# Designing a minibinder against YdfG, one candidate at a time

The target is the NADP-dependent 3-hydroxy acid dehydrogenase YdfG from Elysia.

Target sequence: MMTSLHEDDWDKMVDVNCKGLLNGIGAVLGGMVERKKGHIVNISSDSGLKGFIGVSVYCGTKFFVEGVTESMRQEVAKHNVKVTTIQPGFVALDGPERAQKDPEAFALCSPPADLEVLQPENIAQAVLYAVSQPSFVAVNQMLVQPTGQPL

Starting binder: SIRTQTFRFRLGEVSIRITIVIVEDDDDDDVQVRLLFRLEDDDYDIVINLSITANGDGSVRVRVSKSAADNSVTVTLRQGDDEETVTFRVR

In silico complex, binder last:
């Protein structure tokens, strides 16, 4: 919860999810544009499309990913460079709740016990589909959620 | 800290170089991972950026395996019991 004011955790999340993304893009983008070929895939979250209770800063960092990715995709499309965002829902043994130190927030942001969550392999298949398309076809976004996840 | 590992594979007639960059903070709680797949014959790069939310079980370990049967390479990232995978297949 934001009211718990875990400010060190906020800084780390921004450094990893936001600055880390920019560093990853910066390392490769110039070469792709020069060669007129390449594919950048950014793993975001359904939390980049809407806010969820208990993970407000995490959602903010994923909105950052979505905004940067969309703007960059428009800029490099003319250079034949593809940019894809994958937005997973709940995935087994993964997610912002795993690092949650606030017990109330942990309970609110964890998947329901009876929800059959995604496995990492389900996301891997989405990435594979996106990178396997012919050069003239771009998968720009792919939202992948458990069937039983309402939001 | 920044760790980099590089692997090279041949899948059929295709040479692939996989470079894995792992950036961890001081306490290894949050990790940014960059997977670079280079199709060496074509100078074609596929970059996958992801963050791993740590559960405090230690540093991220990397395993790379290949399957000749379906011309694929799988990168597995583990931290304690947590596991993430990325599979790339050459047609």
């Amino acid at each position: 919860m934001m009211t718990s004011l875990h400010e060190d955790d906020w800084d780390k999340m921004v450094d990893v999810n936001c600055k880390g993304l920019l560093n990853g893009i910066g390392a490769v983008l110039g070469g792709m544009v020069e060669r007129k070929k390449g594919h950048i895939v950014n793993i975001s979250s359904d939390s980049g499309l809407k806010g969820f209770i208990g993970v407000s800063v995490y959602c903010g960092t994923k909105f950052f990913v979505e905004g940067v990715t969309e703007s960059m995709r428009q800029e490099v499309a003319k250079h034949n460079v593809k940019v894809t965002t994958i937005q997973p829902g709940f995935v087994a043994l993964d997610g912002p709740e795993r690092a949650q130190k606030d017990p109330e927030a942990f309970a609110l942001c964890s998947p329901p016990a009876d929800l059959e969550v995604l496995q990492p392999e389900n996301i891997a298949q989405a990435v594979l589909y996106a990178v396997s398309q012919p050069s003239f076809v771009a998968v720009n976004q792919m939202l992948v959620q458990p069937t039983g996840q309402p939001l | 800290s920044i760790r980099t590992q590089t692997f090279r594979f041949r899948l059929g007639e295709v040479s692939i170089r996989i470079t894995i960059v792992i950036v961890e903070d001081d306490d290894d709680d949050d990790v940014q991972v960059r997977l670079l797949f280079r199709l060496e014959d074509d100078d074609y790069d596929i970059v996958i950026n992801l963050s791993i939310t740590a559960n405090g079980d230690g540093s991220v370990r990397v395993r790379v395996s290949k399957s000749a049967a379906d011309n694929s390479v799988t990168v597995t990232l583990r931290q304690g019991d947590d596991e993430e995978t990325v599979t790339f297949r050459v047609r």

Every structure and every effect on binding described here was computed, not measured; the results are plausible, but they remain predictions.

## The central strand and its flanks

The first candidate carries two mutations, N49E and T85I, and ranks far worse than the starting design, which stays the parent. In the parent, the binder's N49 sits mid-strand, pairing through its backbone with the target's V41 and I43, hydrogen bonding to N42 and resting against L21. T85, on another strand, only grazes P120, E121 and A124. With both changes, the model no longer settles on a reliable docked arrangement. A negative charge placed among mostly uncharged neighbours may be part of the trouble, but T85I changed too, so neither mutation can be blamed alone.

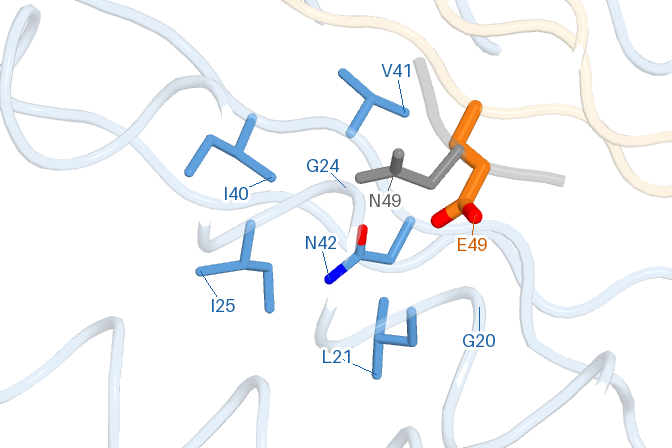
Close-up of N49E, with the old side chain in gray, the new one in orange and target residues including L21, V41 and N42 in blue. Each close-up shows one of several predicted models, with close polar atoms joined by dashes; a bond that most other predictions lack is treated as absent in the text.

The second candidate tries N49F with D82Q. It too is predicted to be harmful by a wide margin, and the parent is unchanged. Phenylalanine cannot replace the side-chain hydrogen bond that N49 offers N42, which may matter here. At the other site, D82 forms a salt bridge with the target's R98, and glutamine gives up that charge. Again no dependable docking emerges, so the two effects cannot be separated.

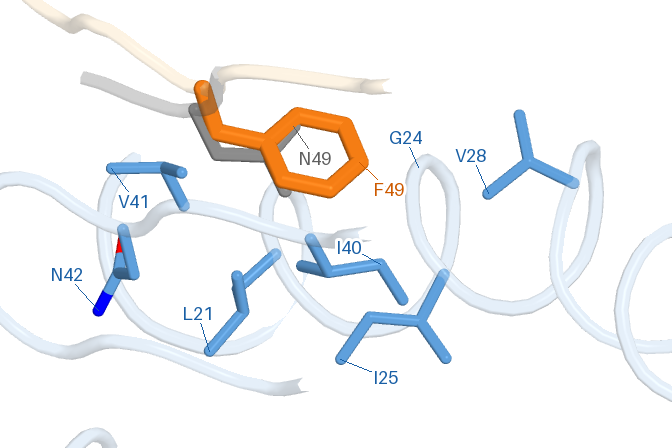
Close-up of N49F, with the target's L21, V28, V41 and N42 among the residues drawn.

The third candidate combines D30E and R89F, and it ranks far worse, leaving the starting design in place. D30 lies in a binder loop against the target's V16, while R89 lies on an edge strand against L128. The first swap keeps the charge and adds length; the second trades a charged chain for an aromatic one. The docked arrangement is lost, and the parent's contacts do not explain why.

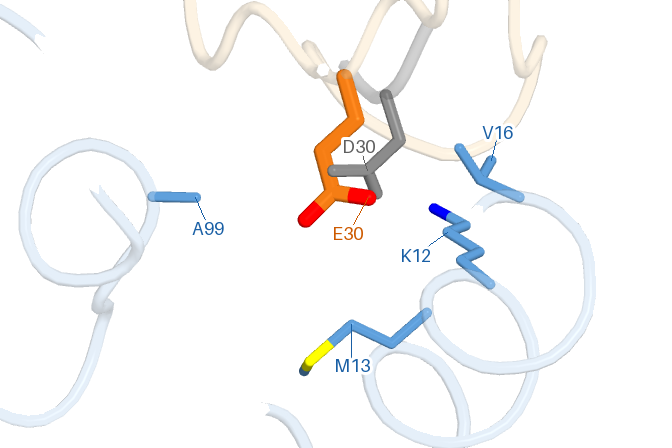
Close-up of D30E, laid onto the earlier design's pose, near the target's K12, M13 and V16.

## The strand facing the 92–101 loop

Next come D82Q and V86I. This candidate ranks better than the starting design and becomes the new parent. D82 had a salt bridge with the target's R98; Q82 instead hydrogen bonds to both D94 and R98 and lies against them. A neutral amide probably suits a spot where the target shows both charges. The binder's D81 also picks up a salt bridge with R98. I86 makes only light contact with A124 and V127, so its share in the gain is unclear.

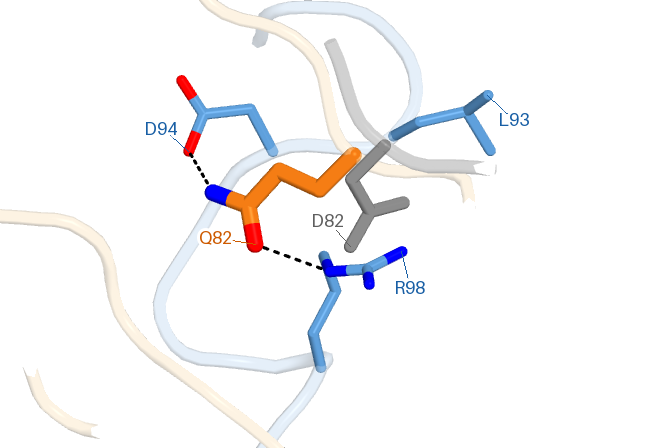
Close-up of D82Q, with the target's L93, D94 and R98.

On this new parent, D28R and E84F are tried together. The pair is predicted to be helpful, and both mutations are carried forward. E84 had sat close to the target's D94, negative beside negative; F84 removes that clash of charge and nestles against A124. D28 gives up a salt bridge with K12, and R28 finds no steady partner. Around them, Q82 now rests on L93 and I86 on L128, while D81 loses R98 and R89 loses L128. The contacts point towards F84 as the helpful change, though nothing isolates it.

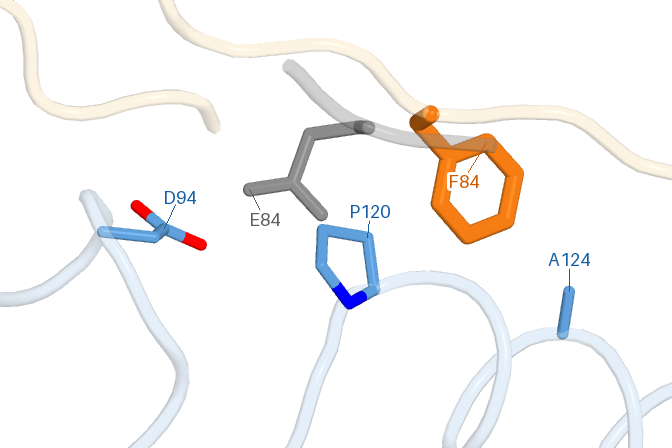
Close-up of E84F, with the target's D94, P120 and A124.

## Across the sheet to the first helix

Four mutations arrive at once in the next candidate: R34A, I48N, S51G and Q82K. The result ranks far worse, and the parent holds. R34 lies against the target's G24, I48 against V127 and Q82 against L93, while S51 hydrogen bonds to N17. The changes strip side chains from two of these sites, put a polar group on V127 and add a positive charge near R98. Any of these could hurt, and with no trustworthy docking left, the blame cannot be divided.

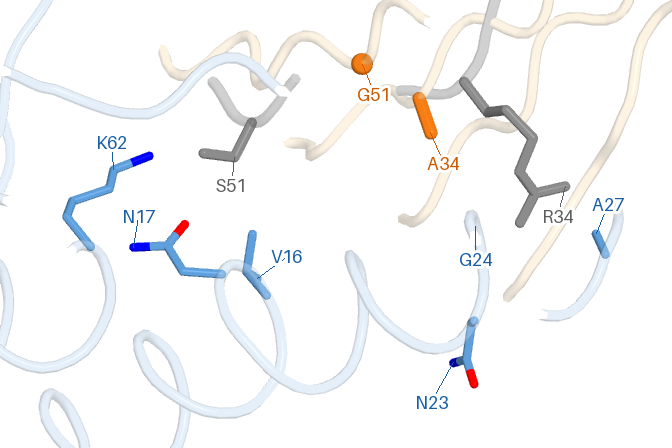
Close-up of S51G and R34A, laid onto the earlier design's pose, with the target's V16, N17, G24 and K62 among the residues drawn.

Another four follow: Q32F, T53I, A54M and D81L. This candidate ranks better and becomes the parent, with all four mutations kept. Q32 had leaned on the target's G20; F32 now covers K12, M13 and V16. T53 gives up its contact with G95 and a backbone hydrogen bond to R98, and I53 settles against Y58 instead. L81 reaches P96, while M54 only brushes L93. The whole pose shifts: V23 meets K12 and V16, and D25 forms a salt bridge with K12, though D30 loses V16, R34 loses G24 and F84 loses A124. Greasier side chains probably make better use of this largely nonpolar surface, but the credit belongs to the set.

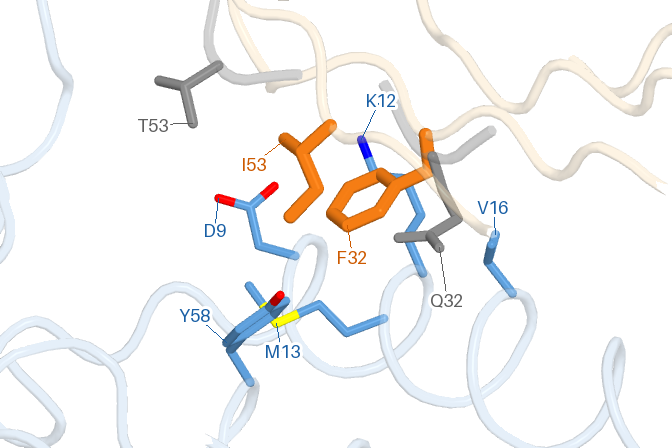
Close-up of Q32F and T53I, with the old binder laid onto the new pose and the target's K12, M13, V16 and Y58 among the residues drawn.

The next candidate tests R34H, Y44I, N55R and L81S. The modelled interaction gets much weaker, so the parent is kept. H34 preserves what R34 does in this pose, a side-chain hydrogen bond to the backbone of G20, which makes it an unlikely culprit. Elsewhere, contacts thin out: I44 mostly loses K37 and G38, S81 loses P96, and R55 no longer pairs with R98 through its backbone. Q82 and F84 also drift from L93 and P120. Setting an arginine beside the target's R98 may add repulsion, but four changes came together.

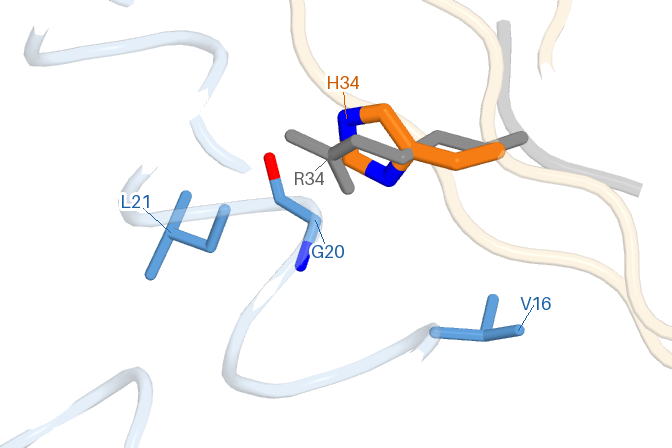
Close-up of R34H, with the target's V16, G20 and L21.

## Away from the contact surface, and back to its edges

S1G and S15D come next, and this candidate ranks about level with the parent, which stays. Neither position has a steady target contact before or after, which fits the flat result. Some contacts move anyway: N55 and G56 lose their backbone hydrogen bonds to R98, and L81 loses P96. Small rearrangements like these evidently need not change the predicted ranking.

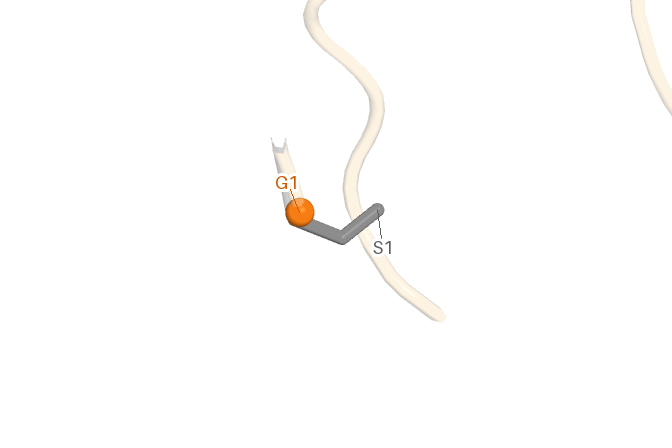
Close-up of S1G, where no target residue lies close enough to be drawn.

Four mutations, D27S, F32I, Y44S and I53V, make up the following candidate. Together they are predicted to be harmless, with no real change in rank, and they are not carried forward. I32 still covers K12 and V16, though not M13, so a branched nonpolar chain seems an acceptable stand-in for the ring. S44 nearly lets go of K37 and G38, V53 loses Y58, and position 27 has no steady contact either way. Since the four are scored as one, a small loss at one site could be hidden by a gain at another.

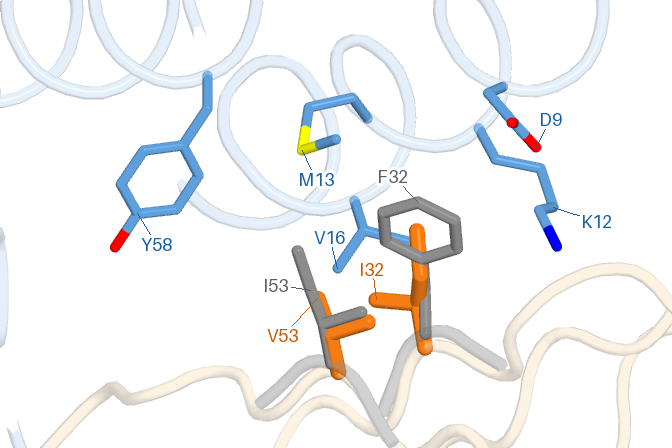
Close-up of F32I and I53V, with the target's K12, M13, V16 and Y58 among the residues drawn.

The next candidate pairs G58D with E83R. It ranks much the same as the parent, which remains in place. Position 58 has no steady contact. E83 pairs with the target's D94 through its backbone despite a like charge nearby; R83 keeps that pairing and lies against D94. Reversing the charge should ease repulsion, yet no predicted gain appears, perhaps because the backbone pairing does most of the work here.

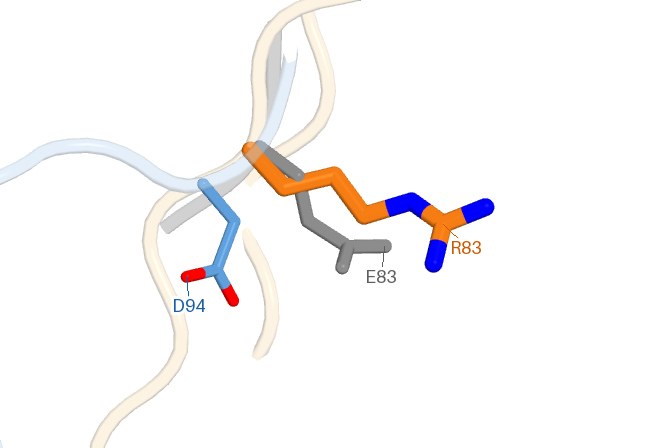
Close-up of E83R, with the target's D94.

## Return to the centre

Now N49Y is tried with I86M. This candidate ranks worse, and the parent is retained. Y49 keeps the backbone pairing with V41 and I43, and even gains contact with G20 and a side-chain hydrogen bond to the backbone of L21. What it gives up is the hydrogen bond to N42, a plausible cost. M86 still rests on P120, as I86 did, but I53 loses Y58, and R28 now sits near the like-charged K12 and K101. The contacts do not single out one cause.

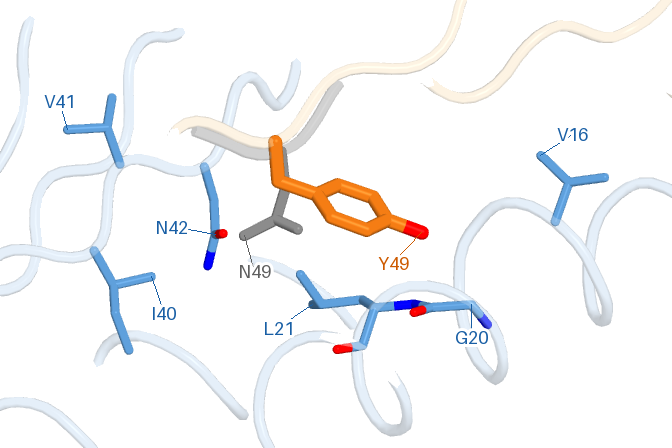
Close-up of N49Y, with the target's G20, L21, V41 and N42 among the residues drawn.

Y44H and T87N follow. The pair is predicted to be harmful, and neither mutation is kept. H44 largely loses the parent's contact with K37 and G38, but so did the serine in an earlier candidate that held level, so this loss alone is a weak explanation. T87 merely skims A124, and N87 does little more. The contacts leave the drop mostly unexplained.

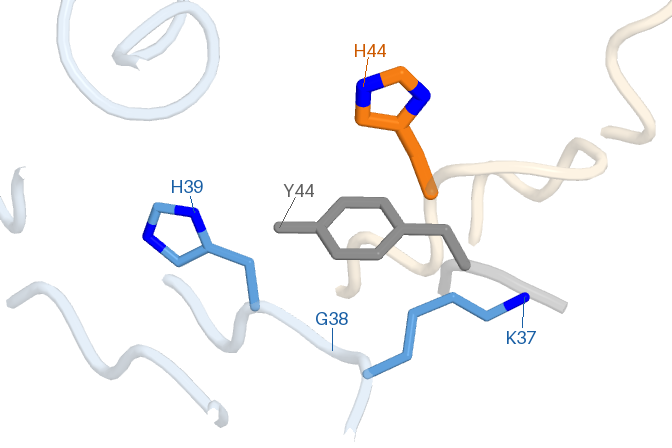
Close-up of Y44H, with the target's K37, G38 and H39.

The next set is F32G, R38K, D45I and E83Q. It ranks far worse, and the parent stands. Glycine removes the side chain that covers K12, M13 and V16, and isoleucine cannot form D45's salt bridge with the target's R35. Losing a charge partner for R35 may be costly. R38K keeps a positive charge near that same arginine, and E83Q neutralises a site that has already tolerated a reversed charge. With no reliable docking, the individual costs stay unknown.

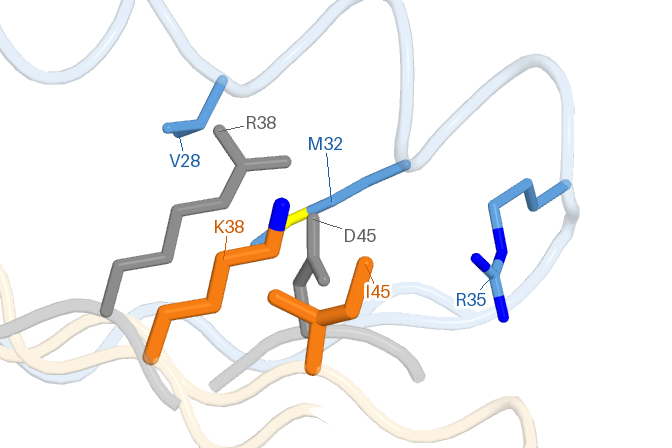
Close-up of D45I and R38K, with the target's V28, M32 and R35.

V47I and F84W come as a pair, and the predicted loss is large; the parent is unchanged. I47 keeps its backbone pairing with H39 and V41, still sits against V28 and M32, and adds I40. W84, by contrast, has only slight contact with L93, D94 and P120, where F84 lay firmly against L93 and P120. The bulkier ring may simply fit less well, though V47I is not cleared by its contacts alone.

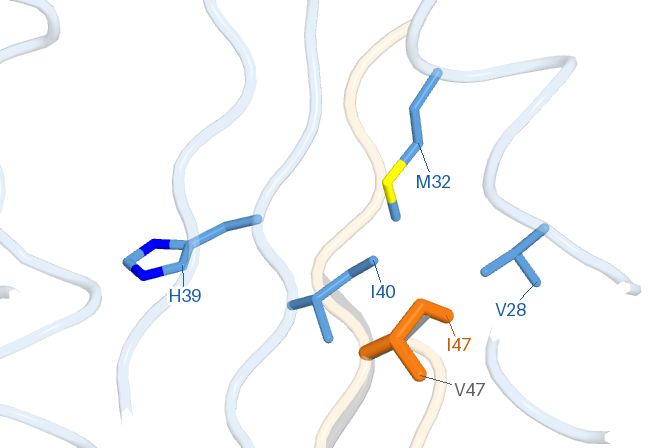
Close-up of V47I, with the target's V28, M32, H39 and I40.

I48Q and T87V make the next candidate, which ranks far worse and is set aside. I48 rests on the target's V127, and a polar amide is probably a poor match for that nonpolar surface. T87 has little contact to lose. The docked arrangement falls apart in the model, and the role of T87V stays open.

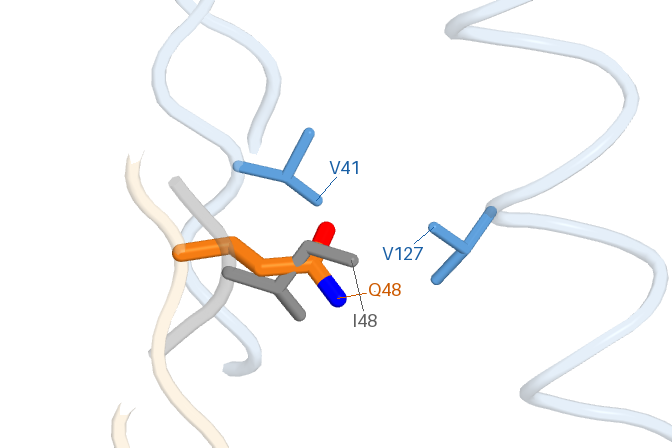
Close-up of I48Q, laid onto the earlier design's pose, with the target's V41 and V127.

Q82H is then combined with I86V. The modelled interaction gets weaker, and the parent carries on. H82 leaves L93 for R98, gaining a hydrogen bond there, while V86 loses its steady contact with P120, plausibly because valine is shorter. The pose also shifts, and E83 drops its backbone pairing with D94. One new hydrogen bond does not offset the combined changes.

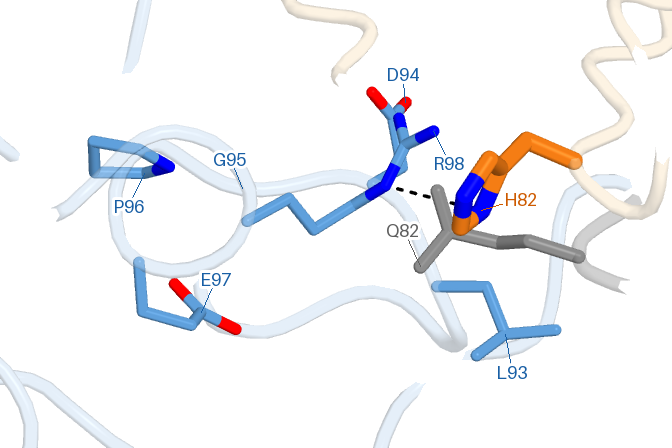
Close-up of Q82H, with the target's L93, D94, P96 and R98 among the residues drawn.

D30R and I48Y form the next pair, which ranks worse than the parent and is not adopted. Y48 touches more of the target than I48 did, reaching V41, V127 and V131, and R30 meets M13. Meanwhile F32 loses K12 and M13, and R34 loses G20. The larger ring at 48 may disturb its surroundings, so that local gains are paid for elsewhere.

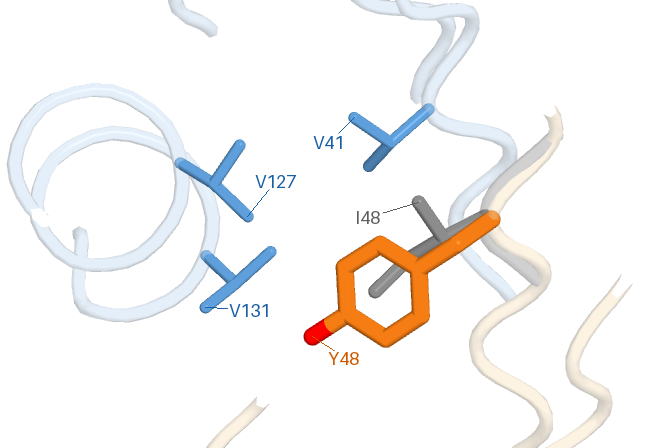
Close-up of I48Y, with the target's V41, V127 and V131.

## The complete interface

The best design overall is the seventh candidate, the one that brought in F32, I53, M54 and L81 on top of R28, Q82, F84 and I86. It is predicted to rank far better than the starting binder.

Final binder: SIRTQTFRFRLGEVSIRITIVIVEDDDRDDVFVRLLFRLEDDDYDIVINLSIIMNGDGSVRVRVSKSAADNSVTVTLRQGLQEFTITFRVR

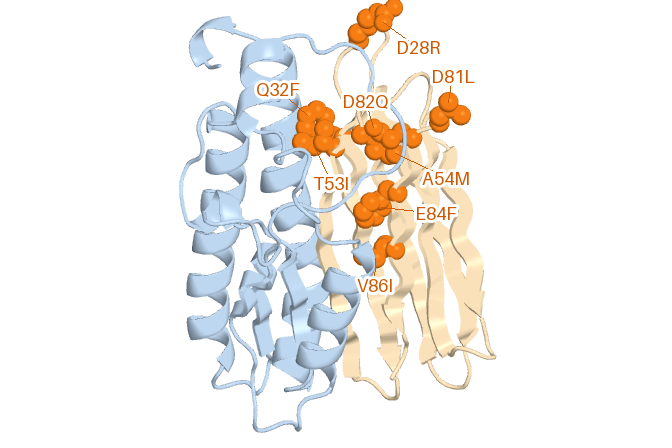
The whole final complex, with the target in pale blue, the binder in pale orange and the side chains that differ from the start as orange spheres.

## What this target wants from a binder

The predictions favor a central strand that pairs with the target's 39–43 strand and is left largely alone. N49 is its clearest fixed point: glutamate, phenylalanine and tyrosine all came with losses, so a small, uncharged polar chain beside N42 looks best. I48 should stay nonpolar and moderate in size, since asparagine, glutamine and tyrosine all appeared in losing candidates. Keeping V47, and D45 as a partner for R35, is the cautious choice, though each was tested only alongside other changes.

Against the first helix, position 32 favors a nonpolar side chain over K12, M13 and V16: phenylalanine arrived with a gain, and isoleucine held level in company. Facing the 92–101 loop and the helix beyond it, the predictions favor neutral Q82, with F84 and I86 covering nonpolar surface. An acid at 84 sits badly near D94, and tryptophan there, like valine or methionine at 86, came with losses. L81 and I53 belong to a winning set, but their separate worth is unproven.

What to avoid is polar or oversized side chains against the V127 surface, and new positive charge beside R98. Positions 1 and 15, which lie off the interface, look free to vary. And a new contact is no guarantee: several losing candidates gained one while the rest of the interface slipped.